The binder covers a surface of a bacterial DUF2225 domain-containing protein where a helix near the end of the chain lies beside several strands and their connecting loops. The starting design is a 64-residue minibinder, mostly helical, with an arginine-rich leading loop. All structures and effects on binding described here are computer predictions, not laboratory measurements.

Target: MAEPDTHMPGKPCPICSQLKDEEYAFQKFGREENNTSLPIATNLLTKVHDFHPLSNRKFQLHQCPQCASCFLYRTDYEYLVNGSEDEEFLTRLTTEQTEVYLNHILLNNPLS

Starting binder: MRRRFRRRRFFTAEQEKFLKKIKEVIAQGGGRQAIIEIVREFLRENPDPEMAEFAFEVMEEVLR

Folding the sequences together gives this model.
């Protein structure tokens, strides 16, 4: 009946079209031959806010400068006897998820 | 999947209350908007960074 609304207003974003809804990367000290990285387009996003500025585990709101779509950038790590494992996650946010984050930023940084 | 078995940590009373509301809404067939409203309420009442991080992580997990 009704299709999911994946509305694209006329043209694909040249930056966001290079990113899947979920991107994942993994790095392990001592096994670098198996390391992966997020797509290069990730570097074109602008960091809008860092929710954990002093933390080793990143939790950041990023935004595309072309279409304004928001992404959540997260990192995690696990310290193991044979070295560390690091994970990166980049998640495209829906409008409703984005509004939760932006509203929180606004309420906690009203004029600054 | 990594060698990640389960999250193990103690939650504050406010965090447990929040998790209970989320679980109840899901069990009653509530949708994304109902979950978002519980998250917004929690963030209004618990604006400190640690609590906000907790709520964001739960929201992202549940709405996945």
């Amino acid at each position: 009946m009704a299709e999911p609304d994946t509305h694209m207003p006329g043209k694909p974003c040249p930056i966001c079209s290079q990113l899947k809804d979920e991107e994942y990367a993994f790095q392990k000290f001592g096994r670098e031959e198996n390391n992966t990285s997020l797509p290069i387009a990730t570097n074109l996003l602008t960091k809008v806010h860092d929710f954990h500025p002093l933390s080793n585990r990143k939790f950041q709101l990023h935004q595309c400068p072309q279409c304004a779509s928001c992404f959540l950038y997260r990192t995690d790590y696990e310290y193991l006897v044979n070295g560390s494992e690091d994970e990166e996650f980049l998640t495209r946010l829906t409008t409703e998820q984005t509004e939760v984050y932006l509203n929180h930023i606004l309420l906690n940084n009203p004029l600054s | 999947m990594r060698r990640r078995f389960r999250r193990r940590r103690f939650f504050t009373a406010e965090q447990e209350k929040f998790l209970k509301k989320i679980k109840e809404v899901i069990a009653q067939g509530g949708g994304r908007q109902a979950i978002i409203e519980i998250v917004r309420e929690f963030l209004r009442e618990n604006p400190d960074p640690e609590m906000a991080e907790f709520a964001f992580e739960v929201m992202e997990e549940v709405l996945r």

Each step mutates the parent, the best design up to that point. Mutations always refer to binder residues.

## Step 1: Position 2

The mutation p.Arg2Gln is predicted to be tolerated. It removes a positive charge from the leading loop. The starting design has no reliable placement on the target, and Gln2 finds no lasting partner in the variant, so there is no contact to compare. The parent stays.

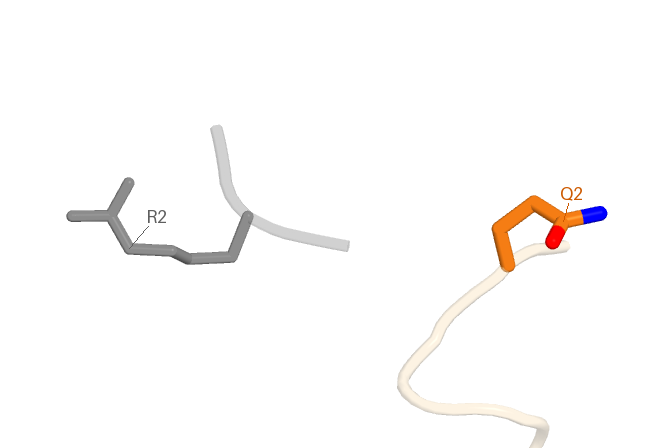
The p.Arg2Gln site, with the old binder overlaid on the new pose, the old side chain gray and the new orange; target residues, blue in these close-ups, are too distant to appear. These views use one predicted model apiece and draw its polar contacts as dashes; only those that persist from model to model count as bonds in the text.

## Step 2: Positions 2 and 32

With p.Arg2Glu/p.Arg32Met, the modelled interaction is essentially unchanged. The pair reverses a charge in the leading loop and removes another from helix 2. Neither design docks convincingly, so this says little about what either position needs. The parent is retained.

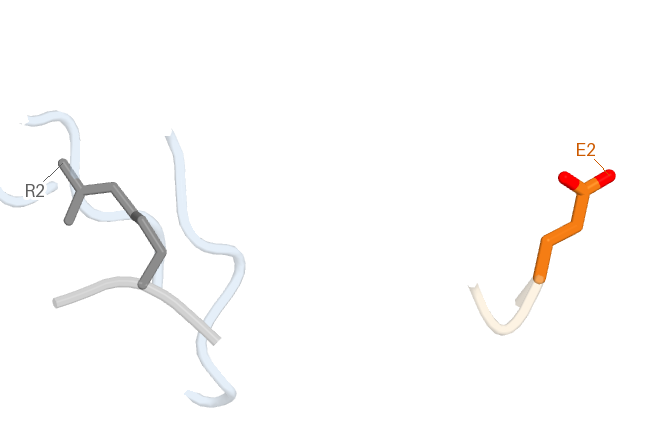
The p.Arg2Glu site, with the old binder overlaid on the new pose and no target residue near enough to draw.

## Step 3: Position 43

The mutation p.Leu43Ala is predicted to weaken binding and is dropped. Alanine leaves helix 2 with less hydrophobic surface, which might otherwise support the fold or meet the target. With both placements uncertain, contacts cannot confirm either explanation.

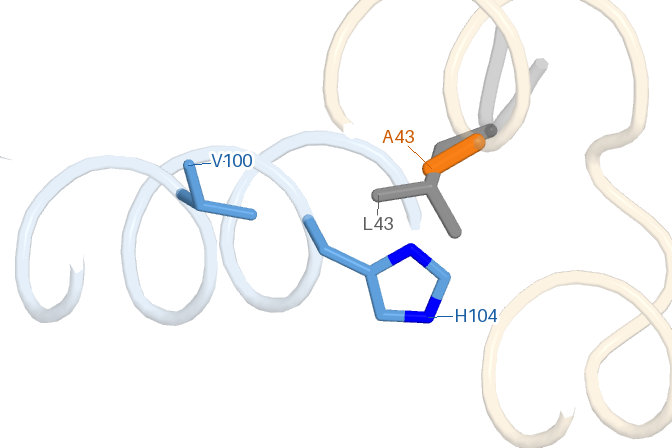
The p.Leu43Ala site with target Val100 and His104.

## Step 4: Positions 33 and 60

The modelled interaction gets stronger with p.Gln33Arg/p.Glu60His, and this design becomes the parent. The binder now has a defined placement. His60, in helix 3, rests against target Leu72 and Tyr101 and hydrogen-bonds to the tyrosine, while Arg33, in helix 2, has no consistent partner. A largely neutral ring plausibly suits these hydrophobic neighbours better than a carboxylate, although the two mutations are not tested separately.

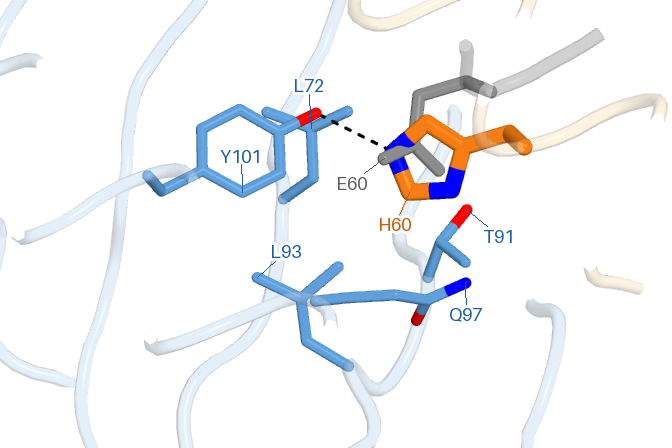
The p.Glu60His site with target Leu72, Thr91, Leu93, Gln97 and Tyr101.

## Step 5: Positions 59 and 60

The pair p.Met59Leu/p.His60Ile is predicted to be damaging. Leu59 keeps methionine's contacts with target Gln97, Val100 and Tyr101. Ile60, however, loses the hydrogen bond and only grazes its surroundings, and binder Ile36 loses its packing against target Val100.

New backbone hydrogen bonds to target Tyr101 and Gln97, and a salt bridge from binder Arg64 to target Glu22, evidently do not compensate. A short, branched side chain may fit poorly at position 60, but Leu59 could share responsibility. The parent stays.

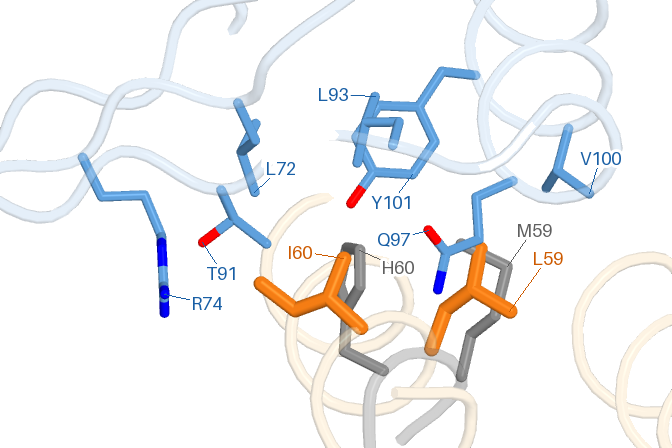
The p.Met59Leu/p.His60Ile sites with target Leu72, Arg74, Thr91, Leu93, Gln97, Val100 and Tyr101.

## Step 6: Position 23

The mutation p.Lys23Glu is predicted to strengthen binding and is carried forward. Neither side chain at this helix 1 position keeps in touch with the target, so contacts do not explain the gain. An effect on the binder's overall charge or helix stability is possible.

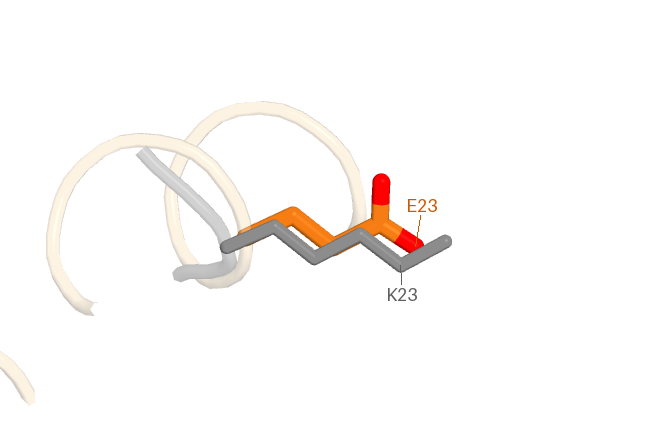
The p.Lys23Glu site, with no target residue within drawing range.

## Step 7: Positions 49 and 64

Together, p.Pro49Glu/p.Arg64Pro are predicted to be advantageous, giving a new parent. Pro49, early in helix 3, only brushes target Phe51, whereas Glu49 lies against target His52. Binder Glu53 now meets His52 as well. At the end of the chain, Pro64 skims target Gln97 just as arginine does. Closer engagement of the histidine's loop is a reasonable explanation, though neither mutation is isolated.

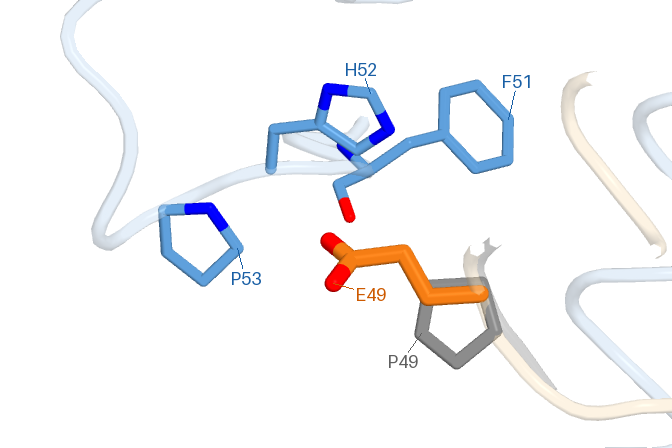
The p.Pro49Glu site with target Phe51, His52 and Pro53.

## Step 8: Positions 43 and 47

The modelled interaction gets much weaker with p.Leu43Ile/p.Pro47Asn. In the parent, Leu43 sits against target His104, and Pro47, in the loop after helix 2, lightly touches His104 and Asn108. The variant no longer docks reliably and is discarded. Isoleucine branches closer to the backbone than leucine, and asparagine is more flexible than proline; either change might disturb this corner of the binder.

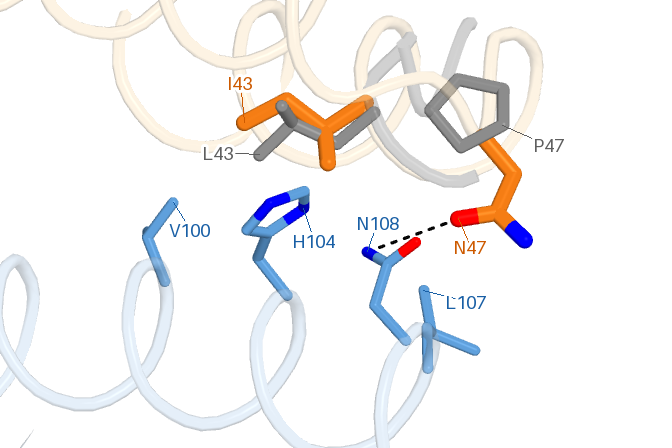
The p.Leu43Ile/p.Pro47Asn sites with target Val100, His104, Leu107 and Asn108.

## Step 9: Positions 52 and 56

The pair p.Ala52Gly/p.Phe56Tyr is predicted to weaken binding severely. In the parent's helix 3, Ala52 meets target His104, and Phe56 nestles among target Phe51, Phe59, Val100, Tyr101 and His104. The variant has no dependable placement. Tyrosine may force a hydroxyl into a mostly hydrophobic pocket, while glycine removes a methyl group and tends to destabilize helices. Their effects cannot be separated, and neither is kept.

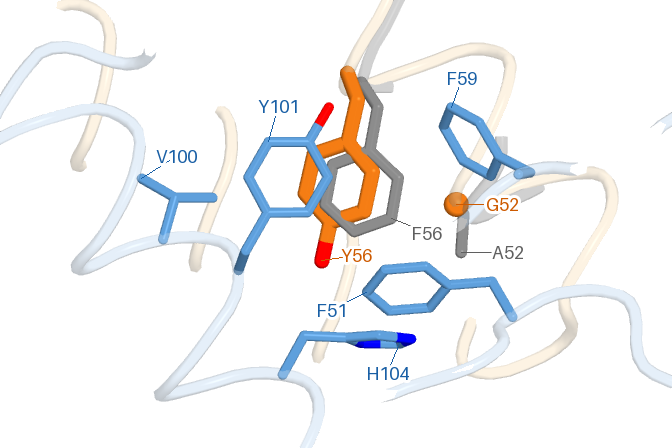
The p.Ala52Gly/p.Phe56Tyr variant overlaid on the parent's pose, with target Phe51, Phe59, Val100, Tyr101 and His104.

## Step 10: Position 49

For p.Glu49Gln, predicted binding hardly changes. Glutamine lies against target His52 as glutamate does. The two are alike in size and shape, which suggests that this contact does not need a negative charge. Glu49 stays in the parent.

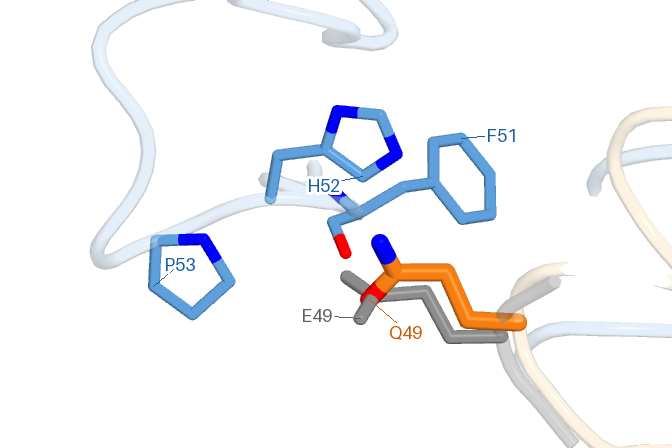
The p.Glu49Gln site with target Phe51, His52 and Pro53.

## Step 11: Positions 43 and 47

The combination p.Leu43His/p.Pro47Thr is predicted to be tolerated. His43 preserves the packing against target His104, while Thr47 gives up proline's faint contacts. Elsewhere, binder Arg32 settles against target Glu96 and binder Arg44 against target Leu107, with no net benefit. Neither leucine nor proline is therefore indispensable, and the loss in step 8 probably reflects the particular replacements. The parent is unchanged.

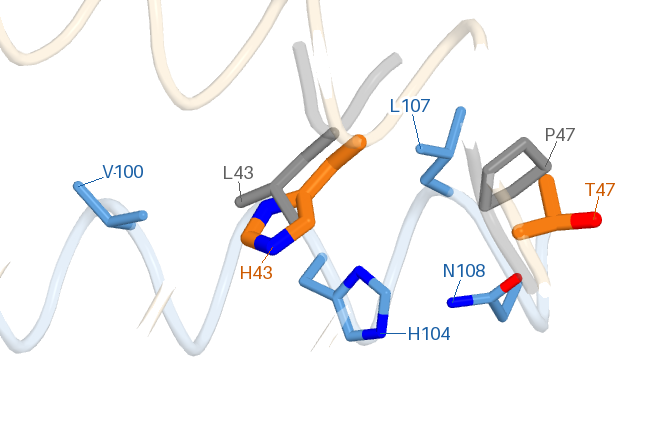
The p.Leu43His/p.Pro47Thr sites with target Val100, His104, Leu107 and Asn108.

## Step 12: Positions 40 and 60

With p.Arg40Ile/p.His60Met, the modelled interaction gets stronger, and both mutations enter the parent. In helix 2, position 40 trades a salt bridge with target Glu99 for packing against target Val100, and binder Arg33 takes over the bridge. Met60 gives up histidine's hydrogen bond and its contact with target Leu72, but lies against target Leu93, Gln97 and Tyr101.

That hydrogen bond thus appears dispensable. Flexible, unbranched methionine may follow this surface better than the isoleucine of step 5, although both are tested only alongside another mutation.

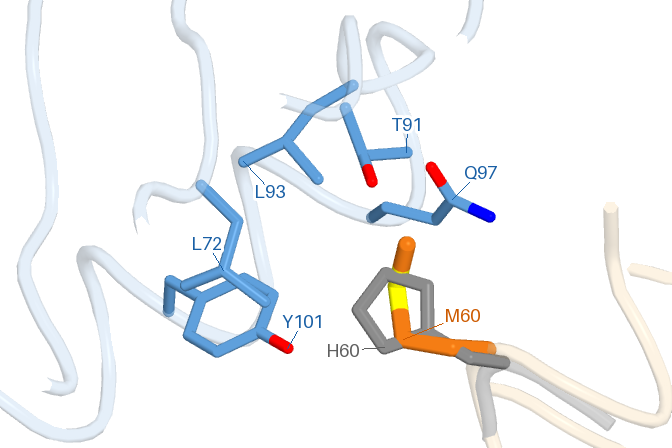
The p.His60Met site with target Leu72, Thr91, Leu93, Gln97 and Tyr101.

## Step 13: Position 40

The mutation p.Ile40Asn leaves predicted binding about level, and Ile40 is retained. Polar asparagine makes only glancing contact with target Val100 and Asn103. Because losing isoleucine's packing costs so little, that packing is unlikely to be the main source of the gain in step 12.

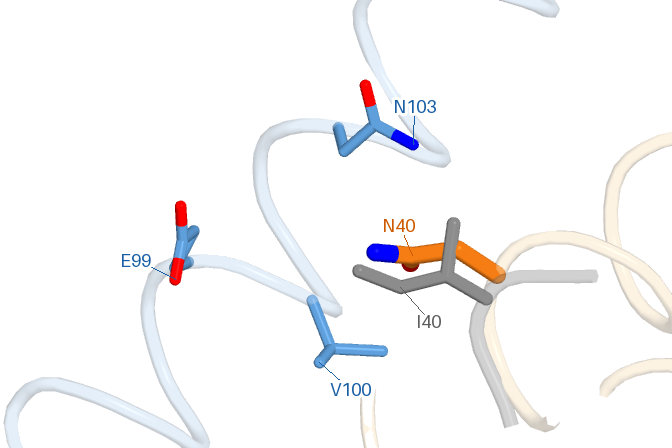
The p.Ile40Asn site with target Glu99, Val100 and Asn103.

## Step 14: Positions 1 and 6

The pair p.Met1Val/p.Arg6Tyr is predicted to have no appreciable effect on binding. Both positions lie in the leading loop, and neither holds a persistent contact with the target before or after, which fits their indifference to these changes. The parent stays.

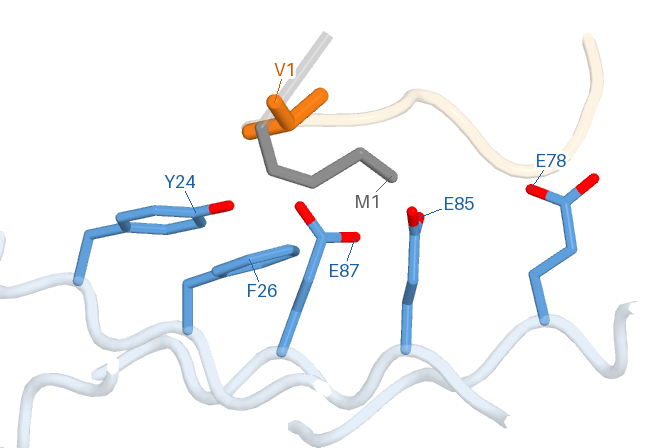
The p.Met1Val site with target Tyr24, Phe26, Glu78, Glu85 and Glu87.

## Step 15: Positions 32 and 47

The pair p.Arg32Lys/p.Pro47Gly is predicted to be highly damaging and is rejected. In the parent, Arg32 lies along target Glu96 and forms a salt bridge with it, while Pro47 brushes target His104 and Asn108. The variant loses any well-defined placement. Lysine keeps the charge but lacks arginine's broad hydrogen-bonding group, and glycine may loosen the loop more than the threonine of step 11. Either or both could account for the loss.

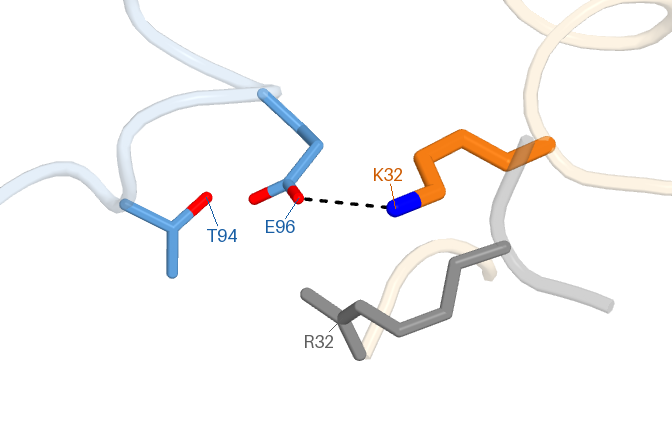
The p.Arg32Lys site with target Thr94 and Glu96.

## Step 16: Positions 28 and 57

The mutations p.Gln28Ser/p.Glu57Met are predicted to strengthen binding and are kept. Position 28, in helix 1, has no lasting target contact in either form. In helix 3, Glu57 also lacks a partner, but Met57 reaches target Phe59 and Arg74, and binder Met60 gains contact with target Thr91. Methionine can lie against both an aromatic ring and the hydrocarbon portion of arginine, so wider packing on the strands is the likelier cause, though Ser28 may contribute.

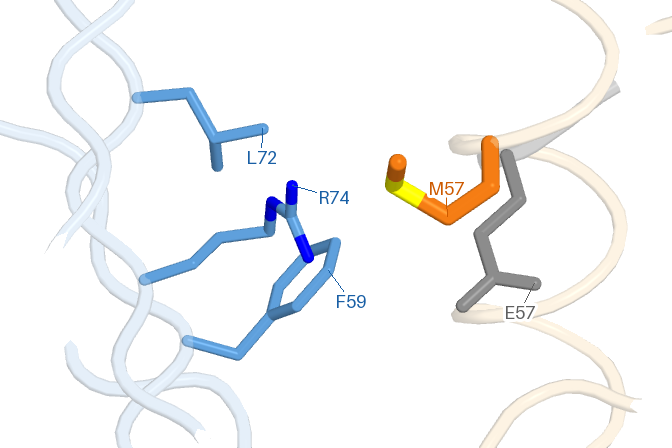
The p.Glu57Met site with target Phe59, Leu72 and Arg74.

## The resulting design

The design from step 16 is the best overall, with a confidently modelled interface and far stronger predicted binding than the start. It carries p.Lys23Glu/p.Gln28Ser/p.Gln33Arg/p.Arg40Ile/p.Pro49Glu/p.Glu57Met/p.Glu60Met/p.Arg64Pro.

Final binder: MRRRFRRRRFFTAEQEKFLKKIEEVIASGGGRRAIIEIVIEFLRENPDEEMAEFAFMVMMEVLP

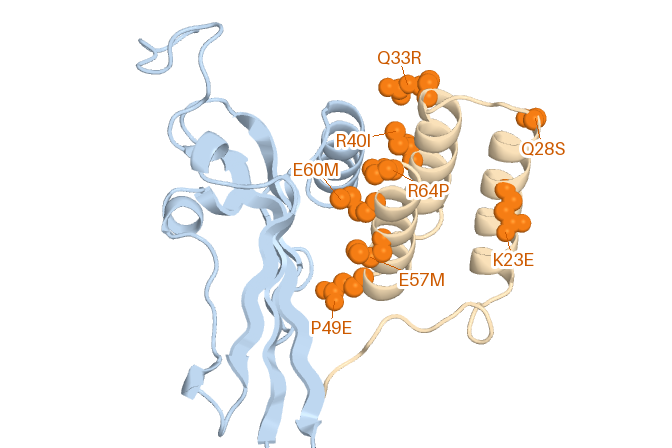
The whole final complex, with the target pale blue, the binder pale orange and side chains that differ from the start as orange spheres.

## What the target asks of a binder

The predictions favor a hydrophobic centre supplied mainly by binder helix 3. Phe56 occupies the pocket formed by target Phe51, Phe59, Val100, Tyr101 and His104. Flexible methionines surround it: Met57 on target Phe59 and Arg74, Met59 on Gln97, Val100 and Tyr101, and Met60 on Thr91, Leu93, Gln97 and Tyr101. Binder Ile36 adds packing on target Glu96 and Val100, and the backbone of binder Leu63 hydrogen-bonds to target Gln97.

Around this centre, the models favor complementary charges. Binder Arg32 and Arg33 pair with target Glu96 and Glu99, and binder Glu53 with target Arg57. In the leading loop, Arg2 pairs with target Glu78 and Arg4 with target Asp76 and Glu87, although the value of these bridges is not established. Position 49 accepts glutamate or glutamine against target His52, and position 40 accepts isoleucine or asparagine. Glu23 is favored despite having no steady contact.

The predictions argue against alanine at binder position 43 and against the pairs Leu59 with Ile60, Ile43 with Asn47, Gly52 with Tyr56, and Lys32 with Gly47. Each pair includes a seemingly conservative substitution, so even those deserve individual testing on this surface.